Mutating a minibinder against a Streptosporangiaceae DUF222 protein

The target was a DUF222 domain-containing protein from Streptosporangiaceae, possibly just one domain of it. Its site combined aromatic and polar residues on helices with an acidic loop.

Target sequence: MQSIDDILGQMRLPERVYPLCVRPDLQAEWEQAEAELEAAQRSTGDSLAGVSTAVKSAAKKVQQLEAEMAEHTIPITLRALTHKAWSDLVAAHPPREDSEDGSWNAETFGPALLAACAAAPAIDVEKANALVDRMTMGQWNDLQRVLFNLNASGVDVPKSWRASAVLASSKKR

Starting 72-residue minibinder: SDDRMSEIKLQFAISLTKYVAQHGGSDAAIRKSIRDLSRNQLEQLADALAAEPDSKAARRVLAQVRYILRNR

The binder's first helix lay across target W104, W140 and F148, while the start of its fourth helix reached target E100. All structures and effects on binding here were computed, not measured.

1. The first mutant combined F12L and Y19F. Binder F12 had rested against target W86, W104, F148, N151 and A152, and Y19 had hydrogen-bonded to target W140. Predicted affinity decreased sharply. No reliable pose emerged, so lost aromatic bulk and the missing hydroxyl both remained possible causes.

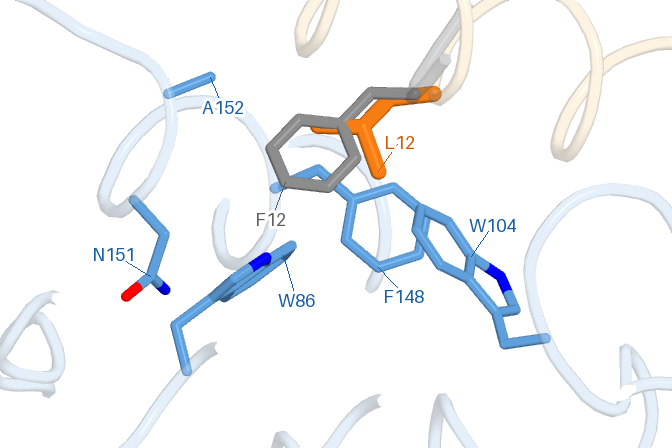
F12L beside target W86, W104 and F148, with the old side chain gray, the new one orange and target residues blue. Here and below, any dashes link polar atoms that lie close in one sampled model; some don't hold up in repeat predictions, and the text doesn't count them.

2. Next came K9M, F12M, A57R and A58W. Binder F12 had occupied the aromatic patch, while K9 grazed target A152 and both alanines grazed target E100. The set was expected to hurt binding. R57 formed a salt bridge with E100 and W58 leaned on it, but binder K18 and S55 lost their hydrogen bonds there, and M12 missed target N151. Those losses may have outweighed the gains.

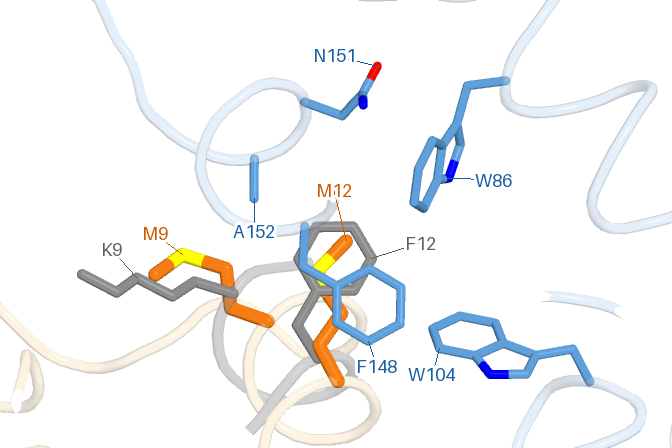
F12M and K9M near target W86, F148 and A152.

3. F12V and V20H altered the binder's contacts with the aromatic patch and target N141, respectively. The pair was predicted to diminish binding greatly. The complex could not be modelled confidently, though valine may have been too small for the patch.

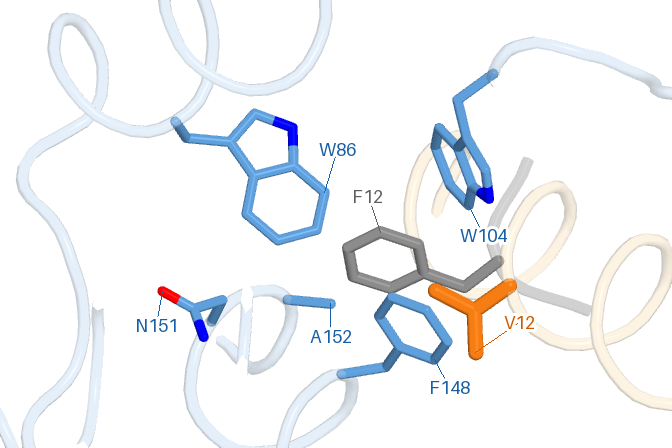
F12V facing target W86, W104 and F148.

4. This mutant carried S15D, Q22S, H23K and A28E. Binder S15 and H23 had hydrogen-bonded to target W104 and E107, respectively; Q22 brushed target E100, and A28 had no steady partner. Predicted affinity decreased. D15 hydrogen-bonded to target S103 and K23 formed a salt bridge with E107, but binder K18 and Y19 lost their bonds to target E100 and W140, perhaps at greater cost.

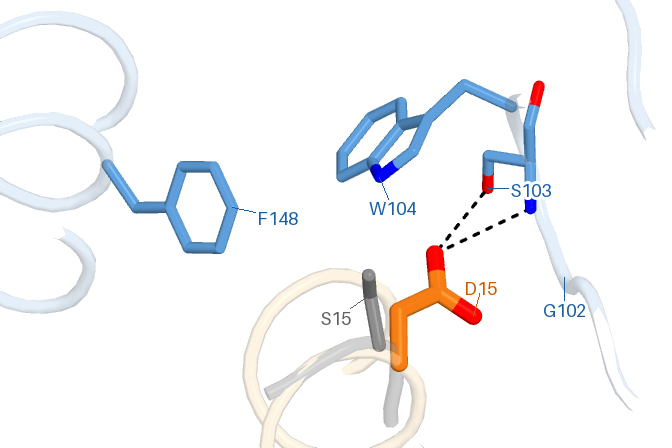
S15D with target G102, S103 and W104.

5. S15V and Y19F removed the hydroxyls from binder residues that had hydrogen-bonded to target W104 and W140. This was expected to hurt binding. No dependable pose was available to show which loss mattered.

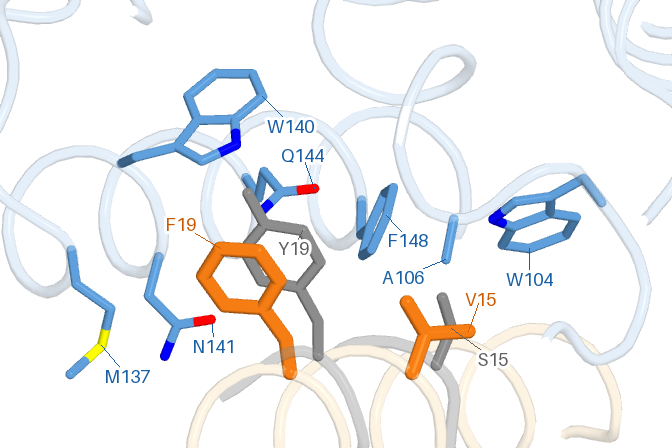
Y19F and S15V near target W104, W140 and Q144.

6. M5L changed a binder loop residue without steady target contact, and S15E replaced the serine against target W104. The pair was predicted to boost binding and became the running best. L5 stayed uninvolved, whereas E15 lay along target G102, S103 and W104 and hydrogen-bonded to the backbone and side chain of S103. Glutamate probably had the reach to engage this loop.

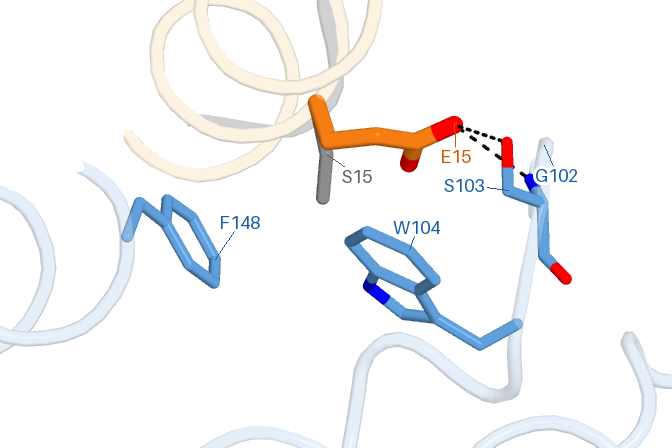
S15E alongside target G102, S103 and W104.

7. On that background, F12I replaced the ring in the aromatic patch, and S33P changed a binder loop residue whose backbone bonded to target R145. Predicted affinity increased, and both were kept. I12 touched only target F148 and A152, and P33 merely grazed R145, but binder I8 and Q11 gained contacts with target W86 and S103. The helix may have settled more favorably.

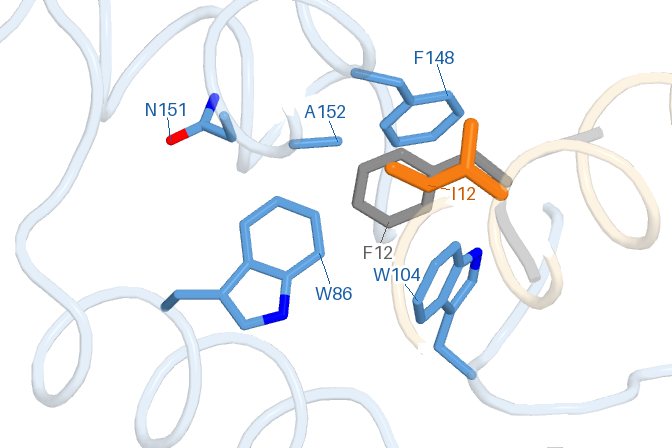
F12I among target W86, F148 and A152.

8. I12L and H23L followed. Binder I12 had touched target F148 and A152, and H23 had hydrogen-bonded to target E107. Predicted affinity fell far below the running best, with no trustworthy pose. Leucine's different branching at 12, or its inability to bond to E107 from 23, could have been responsible.

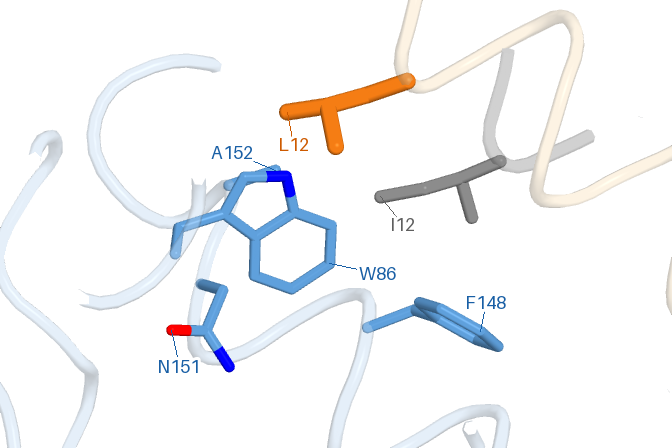
I12L near target W86, F148 and A152.

9. E15D shortened the binder side chain lying along target G102 to W104, and A57L enlarged a residue whose backbone bonded to target E100. These were expected to hurt binding badly. L57 kept its bond and D15 still bonded to target S103, but contact with G102 vanished, as did binder Q11's with W104 and I12's with target A152. The shorter acid may have pulled the helix out of position.

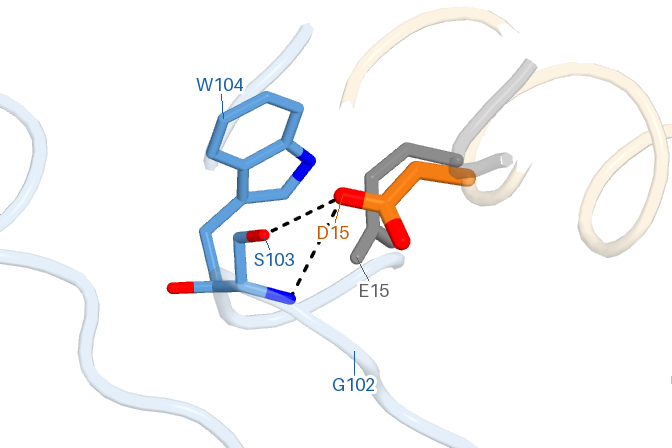
E15D beside target G102, S103 and W104.

10. I12M and V20I changed binder residues touching target F148 and A152, and target N141, respectively. A large decrease in affinity was predicted. I20 retained N141 and M12 added target W86 and N151, but binder I8 left W86 and Q11 left target S103 and W104. Methionine possibly gained its contacts at its neighbors' expense.

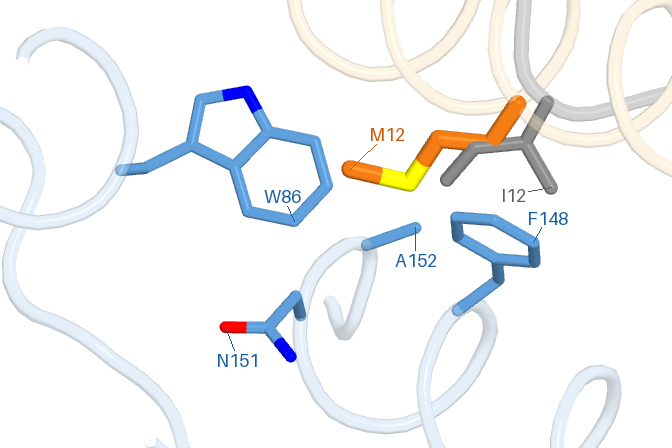
I12M with target W86, F148, N151 and A152.

11. Q11E, L16F, V20I and D54K came together. Binder Q11 had touched target S103 and W104, L16 target R145 and F148, and V20 target N141; D54 had no steady partner. The combination was expected to help binding and became the running best. F16 extended onto target N141 and Q144, E11 kept glutamine's contacts, I20 only brushed N141, and K54 remained free. Binder I12 gained target W86 while I8 lost A152, and E15 traded the S103 side chain for the G102 backbone as a bonding partner. The broader ring plausibly contributed, although no mutant isolated it.

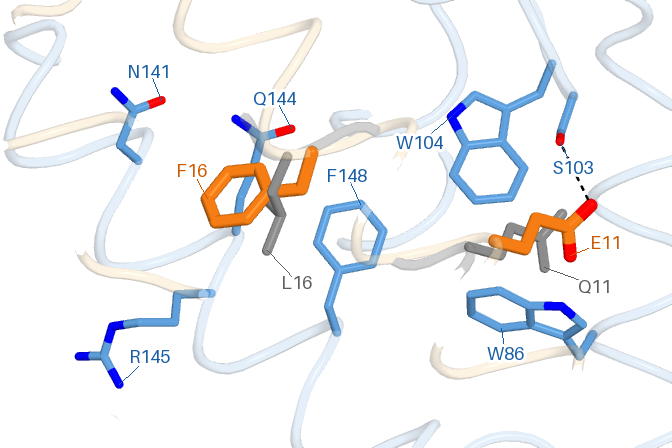
L16F and Q11E near target S103, W104, Q144 and F148.

12. Y19F was paired with the reversion I20V. Binder Y19 had touched target A106, W140 and Q144 and hydrogen-bonded to W140, while I20 skimmed target N141. The mutant was predicted to diminish binding. F19 kept the packing and added target M137, and V20 stayed marginal, pointing to the lost hydrogen bond as the likely cause.

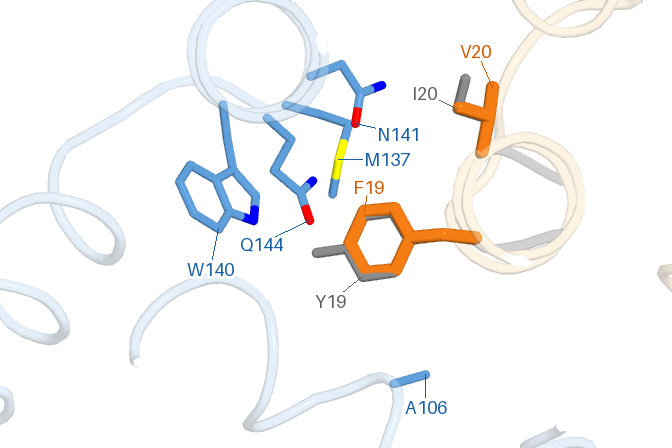
Y19F and I20V by target M137, W140 and N141.

13. E11N and F16T shrank the binder residues covering target S103 and W104 and the target helix from N141 to F148. Predicted affinity decreased steeply. No convincing pose remained, but threonine presumably could not cover what the ring had.

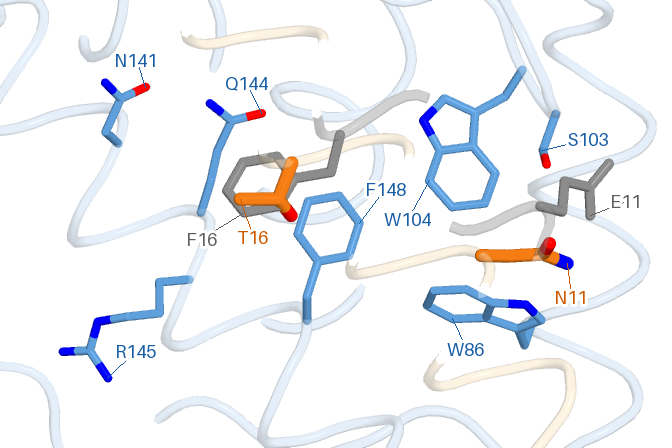
F16T and E11N with target S103, W104, R145 and F148.

14. E11A and S55Y replaced binder residues hydrogen-bonded to target S103 and E100, respectively. Predicted affinity was essentially unchanged, and neither was kept. A11 touched only target W104, while Y55 lay against target S99 and E100 and bonded to the S99 backbone. Gain and loss may have cancelled.

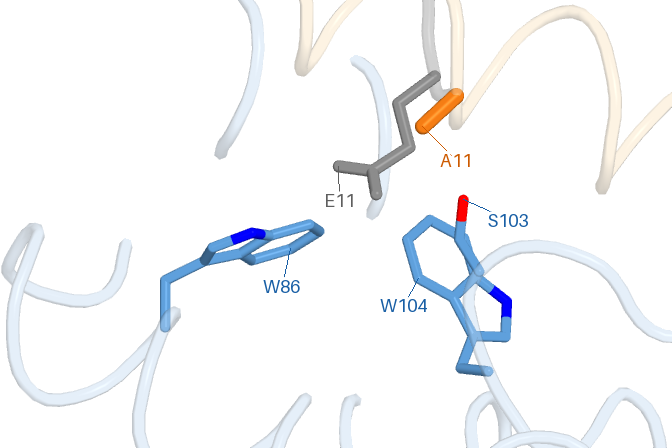
E11A near target W86, S103 and W104.

15. E15T and S55K changed the binder glutamate bonded to the target's G102 and S103 backbone and the serine bonded to target E100. They were predicted to diminish binding substantially. T15 lost the G102 bond, K55 touched E100 without a salt bridge, and binder Y19 lost its packing against target W140. New E100 contacts from binder K18 and A58 apparently could not compensate.

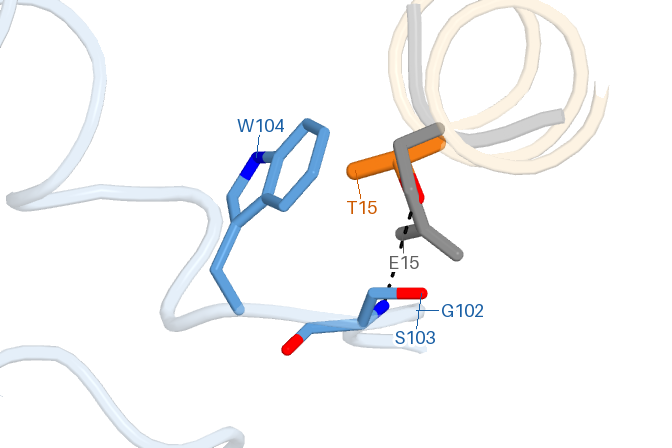
E15T facing target G102, S103 and W104.

The best design overall was mutant 11, carrying M5L, Q11E, F12I, S15E, L16F, V20I, S33P and D54K. It had a confidently modelled interface and was predicted to bind far better than the start.

Final sequence: SDDRLSEIKLEIAIEFTKYIAQHGGSDAAIRKPIRDLSRNQLEQLADALAAEPKSKAARRVLAQVRYILRNR

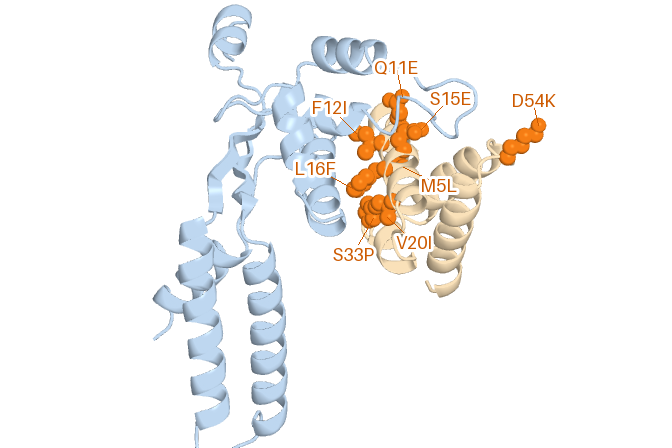
The final complex, with the target pale blue, the binder pale orange and side chains differing from the start as orange spheres.

The predictions favored an interface carried by the binder's first helix: isoleucine at 12 against target W86, F148 and A152, glutamate at 15 reaching the G102 and S103 backbone, and phenylalanine at 16 spanning N141 to F148. They also favored keeping hydrogen bonds from binder Y19 to target W140 and H23 to E107, with binder K18 and residues 55 to 57 holding target E100.

They disfavored mutants with leucine, valine or methionine at 12, shorter residues at 15, threonine at 16 or phenylalanine at 19. Because mutations always came in groups, these preferences remained inferences, and extra contacts often brought no predicted benefit when existing ones were lost.